# Editing a minibinder against a MarR family regulator

The target is a MarR family winged helix-turn-helix transcriptional regulator from Actinomycetes.

Target sequence: MTNAQEQAWGAVYRFTAMTNARLDGALRAESGMSLAEHELLATLDAHGGTARMGELARAMMFSKSGTTRLVAKLEEQNGWVARTLRPSDRRATWAELTPLGRKALATSRPVYRAAVAAVFGGHLPDTGLTRMAGDLEHVIAANGWSADPGTCPDSFAAPGS

Starting binder: SSLKEFAVFGAKQQYQRYGDLIKEMTREEAVEMFKEMLKEVFGLTKEEAVEVFAEAFKDVLDQ

Here is the predicted structure of the unmutated complex.
């Protein structure tokens, strides 16, 4: 192990923990939902408003049973999600983003985007950010940790593009 | 670093992320959900999942 490897790991560890805490805090304070709840709604939106429970779980890096519990909670307490009323695929359980969920996401998404922008705060140029993302994704892929087909970047960042 | 070290870090991050959901669970439910997550997400064996869970949450288990 080199000093560079040790420094890179320490930086990634601290950056992830502090960033997640800051994003979660901003979302709770300004939109009334957690980072996990935002991520679930954003994932559904990225899939056209519906997704299989297994796809949600993979995108959230969480268990299927835990994801099912979160869906049930958001359905019962907020009405933001619901199970599909007319399943075209009898082999899977589907979750659907409701009109209330779309409205909640419309409130949380700008809070999320502003919090991400504040974390990076012009501290790195766009070329540095692009390189950092590419280098980390390369190492992830090389170790066989690649995300499932459902882990697209839209779960954490719903870019305007 | 070893798969177990990543799994310990991952379990702690997920506890932080899903804390509100976990607080609504019994201890038994939370333990089973985390063991399931460690196996499904990190590819751990049953024995490895028990070891990782015990290390990541030893303070919570005895509180």
């Amino acid at each position: 192990m080199t000093n560079a490897q040790e420094q890179a790991w320490g930086a990634v560890y601290r950056f992830t923990a502090m960033t997640n805490a800051r994003l979660d805090g901003a979302l709770r304070a300004e939109s009334g939902m957690s980072l996990a709840e935002h991520e679930l709604l954003a994932t559904l939106d990225a899939h056209g408003g519906t997704a299989r429970m297994g796809e949600l779980a993979r995108a959230m890096m969480f268990s299927k049973s835990g994801t099912t519990r979160l869906v049930a909670k958001l359905e019962e307490q907020n009405g933001w999600v619901a199970r599909t009323l007319r399943p075209s695929d009898r082999r899977a359980t589907w979750a659907e983003l409701t009109p209330l969920g779309r409205k909640a996401l419309a409130t949380s998404r700008p809070v999320y985007r502003a919090a991400v922008a504040a974390v990076f705060g012009g501290h790195l140029p766009d070329t540095g950010l692009t390189r950092m993302a590419g280098d980390l994704e390369h190492v992830i892929a090389a170790n066989g940790w690649s995300a499932d087909p459902g882990t697209c970047p839209d779960s954490f960042a719903a870019p305007g593009s | 670093s070893s798969l177990k070290e990543f799994a310990v870090f991952g379990a702690k991050q997920q506890y932080q992320r899903y804390g509100d959901l976990i607080k609504e669970m019994t201890r038994e439910e939370a333990v089973e959900m985390f063991k399931e997550m460690l196996k499904e997400v990190f590819g751990l064996t049953k024995e490895e999942a028990v070891e990782v869970f015990a290390e990541a949450f030893k303070d919570v288990l005895d509180q």

Every structure and binding effect described here is computed, and none is measured.

## Variant 1

Does E5R+R17I+Y18H, in the binder's first helix, reduce affinity for the target? No, predicted affinity rises, and this variant replaces the starting design as the incumbent.

Binder R5 brushes target M1, where E5 had no steady partner. I17 gives up arginine's salt bridge to target E39, keeps target A36 and adds N20. The smaller H18 retains target A36 and F62 but loses M60 and L70. Nearby, binder Q14 gains target F62, and binder Q16 packs on target A17 and hydrogen-bonds to its backbone. Shorter side chains may let the helix settle better, though no edit can be credited alone.

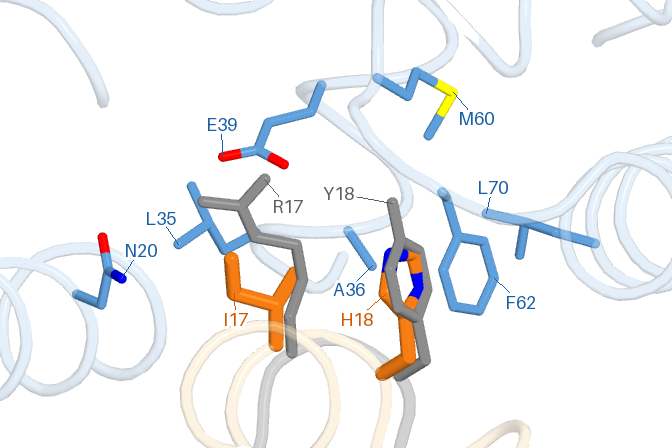
Y18H and R17I near target N20, A36, E39 and F62, with old side chains gray, new ones orange and target residues blue. These views use one predicted model apiece and draw its polar contacts as dashes; the discussion ignores those that don't recur across predictions.

## Variant 2

Would we regret ordering F9M+Q16L+D20V, as far as binding goes? Probably, since predicted binding is far worse.

No reliable pose emerges. In the incumbent's first helix, F9 rests on target W9 and Y13, Q16 bonds to the backbone of target A17, and D20 pairs with target R28. The replacements offer no aromatic ring, side-chain hydrogen bond or charge, so any of them could be responsible.

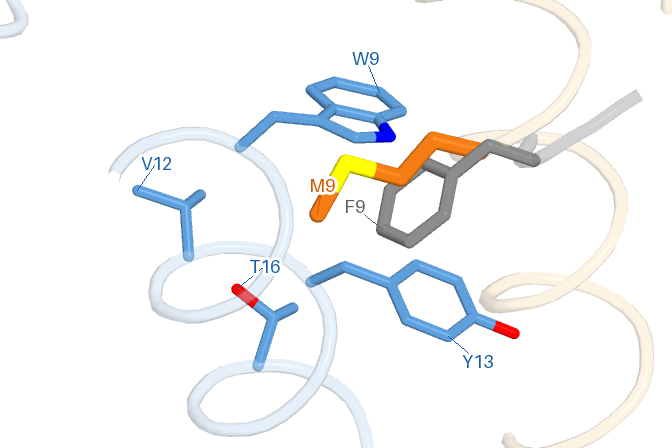
F9M beside target W9, Y13 and T16.

## Variant 3

What does I17L+D20E mean for binding? The prediction is reduced binding.

Binder E20 preserves the salt bridge to target R28, but L17 touches target L35 instead of N20 and A36. Binder L21 also loses target G66, and binder V41 loses target F62. Even these conservative changes of branching and length appear to disturb the fit.

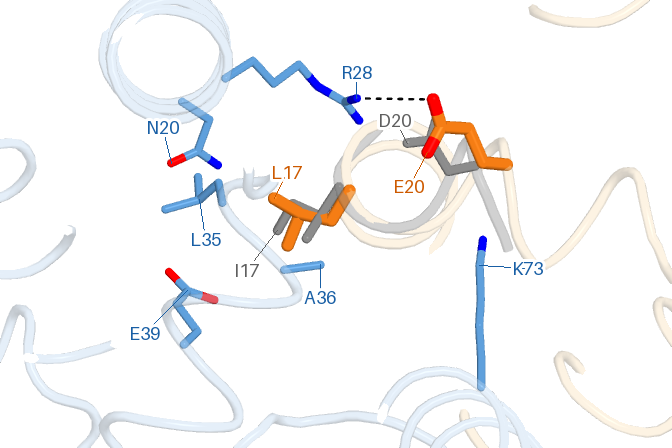
I17L and D20E among target N20, R28, L35 and A36.

## Variant 4

Does K12H+V41R lower affinity? No, computed affinity increases, and both edits enter the incumbent.

In the binder's first helix, H12 hydrogen-bonds to target Y13, which lysine only grazed, and Q16 gains a hydrogen bond to target N20. In the second, R41 keeps valine's contacts with target M61 and F62 and extends to R58. Two positive residues make unlikely neighbours, but arginine's long side chain also offers packing surface. Either edit could supply the gain.

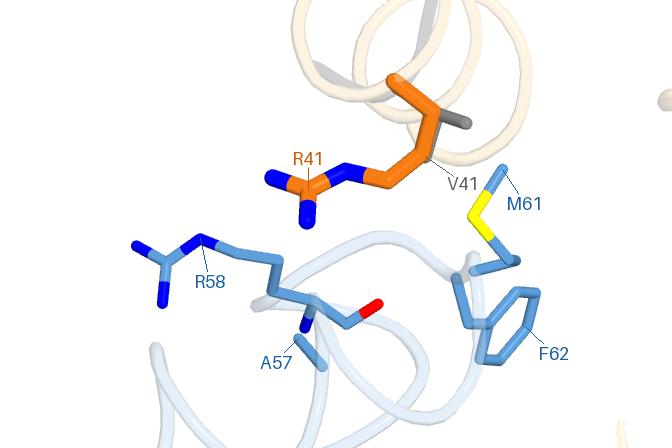
V41R beside target R58, M61 and F62.

## Variant 5

Is R5N+F9L+E36D an order we would regret? Probably, as modelled binding falls sharply.

Binder R5 now packs against target W9, which N5 scarcely reaches. L9 keeps target W9 and Y13 but loses T16, which F9 touches in this incumbent. In the second helix, D36 merely skims target S63 and S65, forfeiting glutamate's hydrogen bonds to S65. All three side chains shrink, and new contacts from binder E40 and R41 apparently cannot make up for the lost reach.

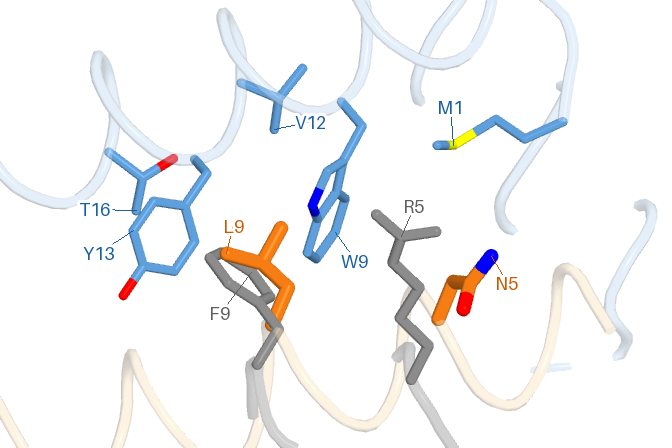
F9L and R5N near target W9, Y13 and T16.

## Variant 6

How would we sum up the binding effect of H18S+M33H? Binding is predicted to be greatly reduced.

The complex has no dependable pose. The incumbent approaches target F62 from both helices, with H18 also touching target A36 and M33 touching target G66. Serine removes bulk and histidine replaces a flexible, nonpolar chain with a polar ring, so both plausibly spoil the packing around F62.

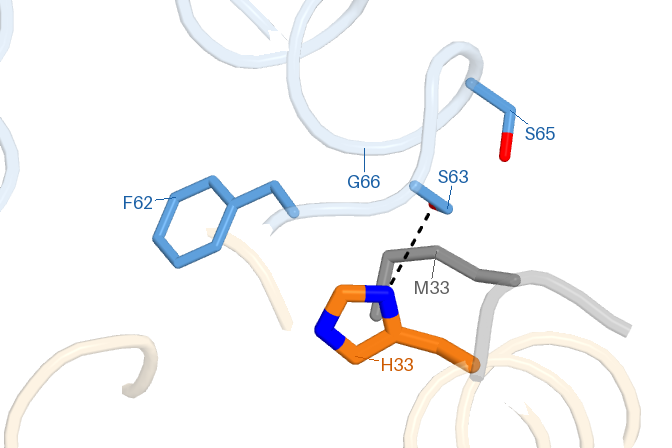
M33H near target F62, S63 and G66.

## Variant 7

Does F9N+E36D weaken the binder's hold? Yes, predicted affinity drops steeply.

The small, polar binder N9 touches target W9 and Y13 but misses T16. D36 keeps a hydrogen bond to target S65, yet loses the bond to its backbone and the packing on S63. Binder R5, Q13 and Q16 also shed contacts, suggesting that the first helix loosens beyond the edited position.

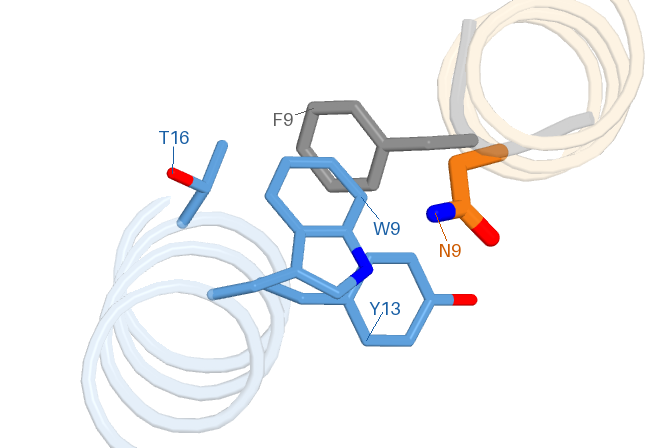
F9N beside target W9, Y13 and T16.

## Variant 8

Would ordering F9T+Q14V be cause for regret? Probably, for computed binding is much worse.

Binder T9 also falls short of target T16. V14 still touches target F62, but its hydrocarbon side chain cannot reproduce glutamine's hydrogen bond to the backbone of target M61. Binder R5, F6 and H12 lose their links to target W9, W145 and Y13, respectively, so the damage seems to spread along the first helix.

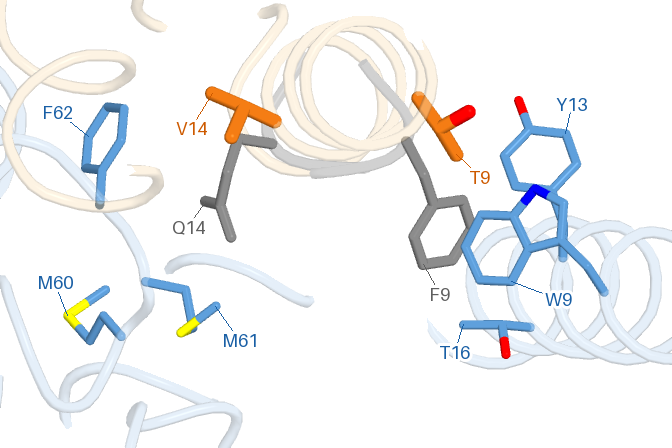
F9T and Q14V with target W9, Y13, T16, M61 and F62.

## Variant 9

What is the consequence of F6L+Q14K for binding? Predicted binding is enhanced, and the incumbent takes on both edits.

Binder L6 touches target W9 and W145 just as phenylalanine did. K14 moves the backbone hydrogen bond from target M61 to M60 while packing along M61 and F62, and binder I17 renews its contact with target N20. Lysine's nonpolar stem and hydrogen-donating tip plausibly suit this target loop, although its effect cannot be separated from that of L6.

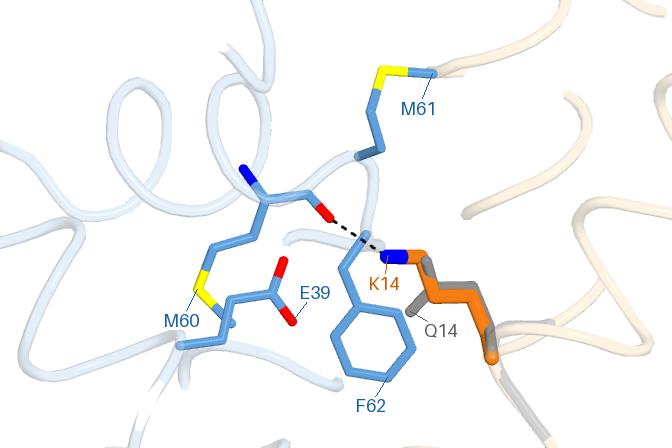
Q14K beside target M60, M61 and F62.

## Variant 10

Does I17K+E24A cost affinity? Yes, the predicted loss is large.

No convincing pose is found. In the binder's first helix, I17 had packed against target N20 and A36, while E24 formed a salt bridge with target K73. Alanine cannot make that bridge, and lysine may pack poorly in isoleucine's place. Positive charge alone is a weak explanation, because the starting design accommodates R17.

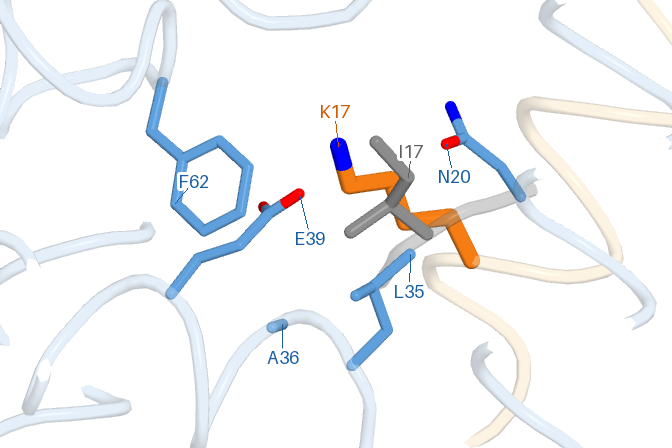
I17K near target N20, A36 and E39.

## Variant 11

Would we be sorry to have ordered F9L+E24F? Probably, because modelled binding gets worse.

Binder L9 again retains target W9 and Y13 without T16. F24 finds no lasting partner, giving up both the packing and the salt bridge with target K73. A large hydrophobic residue seems to offer little where an acid had a complementary charge to meet.

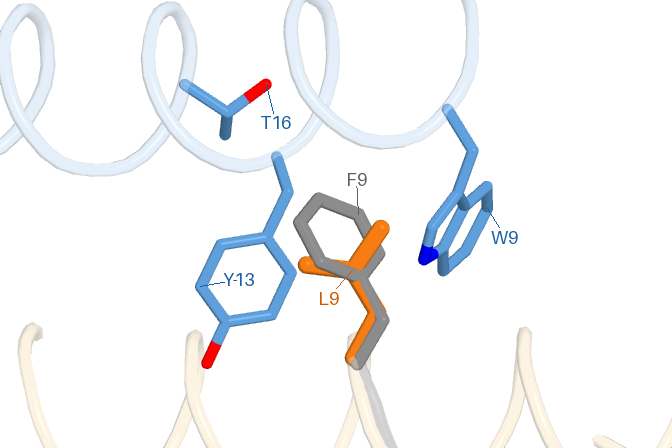
F9L against target W9, Y13 and T16.

## Variant 12

Where does I17K+M37W+R41V leave binding? It is predicted to be far weaker.

The pose is too uncertain to read. Besides changing binder I17, this variant puts a bulky tryptophan where M37 fits against target F62 and S63, and shortens the side chain that reached target R58. Both variants carrying I17K lack a trustworthy pose, which casts suspicion on that edit without isolating it.

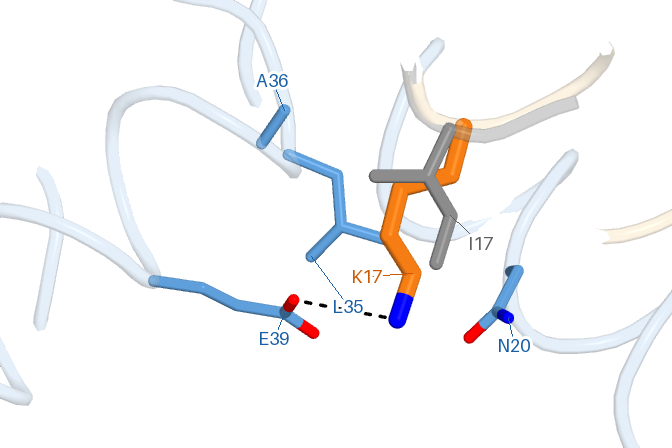
I17K among target N20, L35, A36 and E39.

## Variant 13

Does K14H+H18L reduce affinity? Yes, computed affinity decreases greatly.

No pose can be assigned with confidence. Binder K14 and H18 both adjoin target F62 in the incumbent. Histidine may lack the reach for lysine's bond to the backbone of target M60, while leucine lacks the flat ring that both tyrosine and histidine present to target A36 and F62.

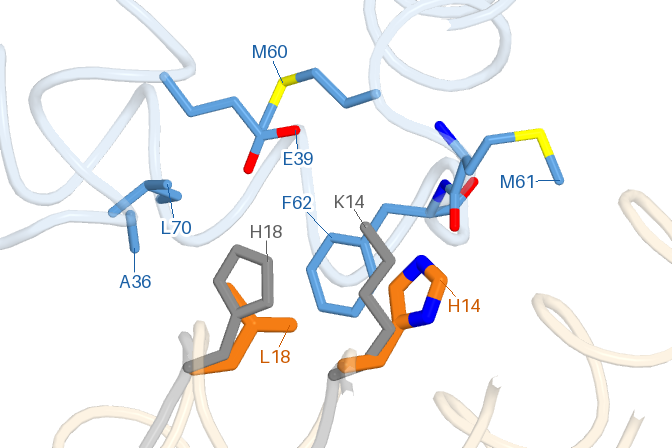
K14H and H18L laid onto the earlier design's pose, near target A36, M60, M61 and F62.

## Variant 14

Is F9Q+E36K a purchase we would regret? Probably, as predicted binding is far poorer.

Here too the placement is unreliable. Binder Q9 offers a polar amide where a ring lay against target W9, Y13 and T16. K36 reverses the charge in the second helix and cannot accept hydrogen bonds from target S65 as glutamate can. Either change could unsettle the complex.

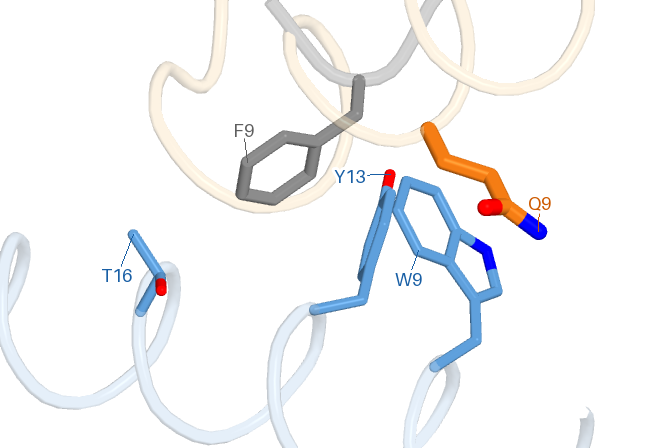
F9Q laid onto the earlier design's pose, beside target W9, Y13 and T16.

## Variant 15

What is the net effect of L6M+L21W on binding? A large reduction is predicted.

Binder M6 keeps target W9 and W145. W21 retains leucine's contacts with target G66, R69 and L70 and adds F62 and K73, but binder E24 loses its packing and salt bridge with K73. The big ring may crowd out that pairing, so touching more of the target need not help.

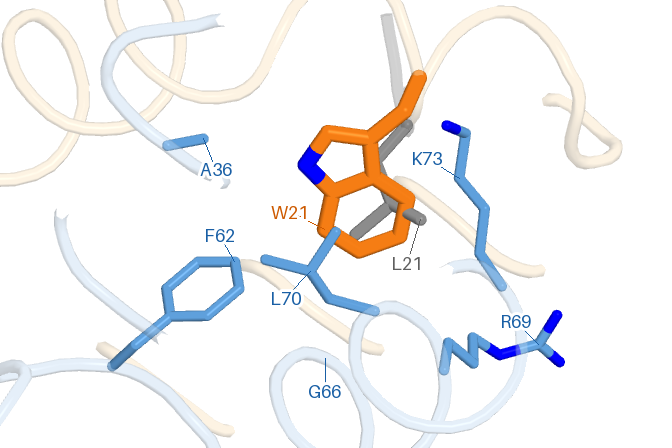
L21W among target F62, G66, R69, L70 and K73.

## Variant 16

Does L6W+K14I diminish affinity? Yes, modelled affinity falls a long way.

Despite its size, binder W6 keeps only target W9 and loses W145. I14 retains target F62 but gives up the packing on M61 and the backbone bond to M60. Binder R5, I17 and E24 lose packing too. As with valine, a branched hydrocarbon at binder position 14 leaves the target loop without that hydrogen-bond donor, which may contribute.

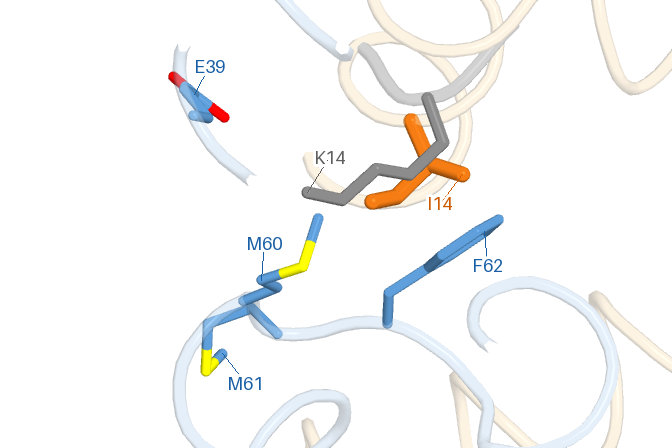
K14I beside target M60, M61 and F62.

## Variant 17

Would we regret choosing Q13F+R41V? Probably, since computed binding declines.

Binder F13 adds target Y13 and A17 to glutamine's contact with T16, but binder L6, Q16 and I17 lose target W9, A17 and A36, respectively. The ring may gain its contacts by displacing its helix. V41 keeps target M61 and F62 and withdraws from R58, and removing that pairing of like charges does not rescue the variant.

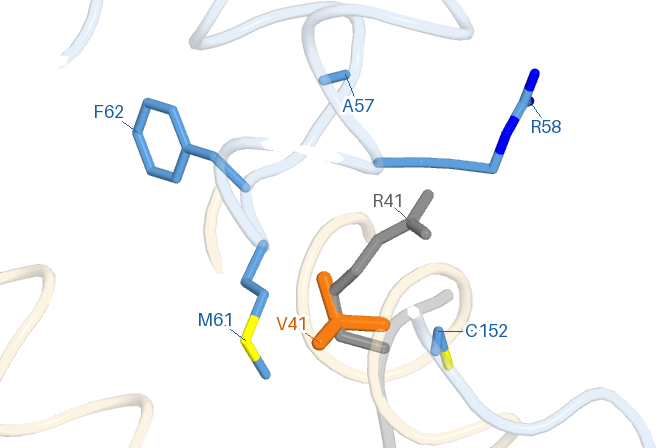
R41V near target R58, M61 and F62.

## Variant 18

How does binding fare with L6F+F9V? It is predicted to be reduced.

The restored binder F6 touches target W9 but not W145, while V9 misses target T16. Binder R5, Q16 and L21 also lose packing. F6 reached W145 in earlier designs with F9, so a shift caused by the smaller V9 is a plausible explanation.

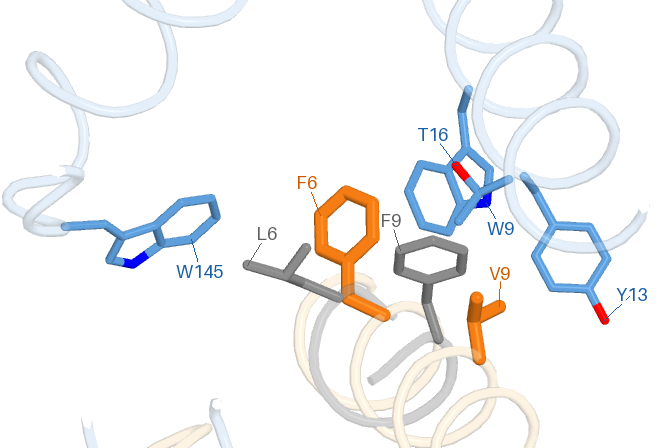
F9V and L6F with target W9, Y13, T16 and W145.

## The best design and what the target wants

Variant 9 is the best overall, carrying E5R+F6L+K12H+Q14K+R17I+Y18H+V41R. Its modelled interface is confident, and it is predicted to bind far better than the starting design.

Final binder: SSLKRLAVFGAHQKYQIHGDLIKEMTREEAVEMFKEMLKERFGLTKEEAVEVFAEAFKDVLDQ

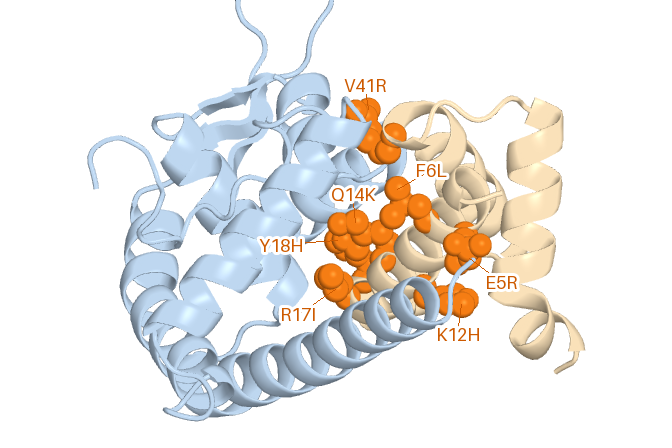
The whole final complex, with the target pale blue, the binder pale orange and side chains that differ from the start as orange spheres.

Every variant changes several positions, so these preferences are inferences. Early in the binder's first helix, the predictions favor F9 against target W9, Y13 and T16. Every variant replacing it fares worse, and those with a readable pose all miss T16. Around it, R5 and a medium-sized hydrophobic L6 cover target W9, L6 also reaches W145, and H12 hydrogen-bonds to target Y13.

Around target F62, the predictions favor a long hydrogen-bond donor at binder position 14, a compact ring at 18, flexible methionines at 33 and 37, and the reach of R41. Binder I17 and L21 provide moderate-sized packing against the target's helices, while Q16 hydrogen-bonds to target A17 and N20.

The predictions also favor keeping the binder's acids: D20 opposite target R28, E24 opposite K73, E29 opposite R69, and E36 and E40 hydrogen-bonding to S65 and the K64 backbone. They argue against shrinking binder F9 or E36, removing the donor at 14 or the acid at 24, putting lysine at 17, and forcing large aromatic rings into positions 13, 21 or 37.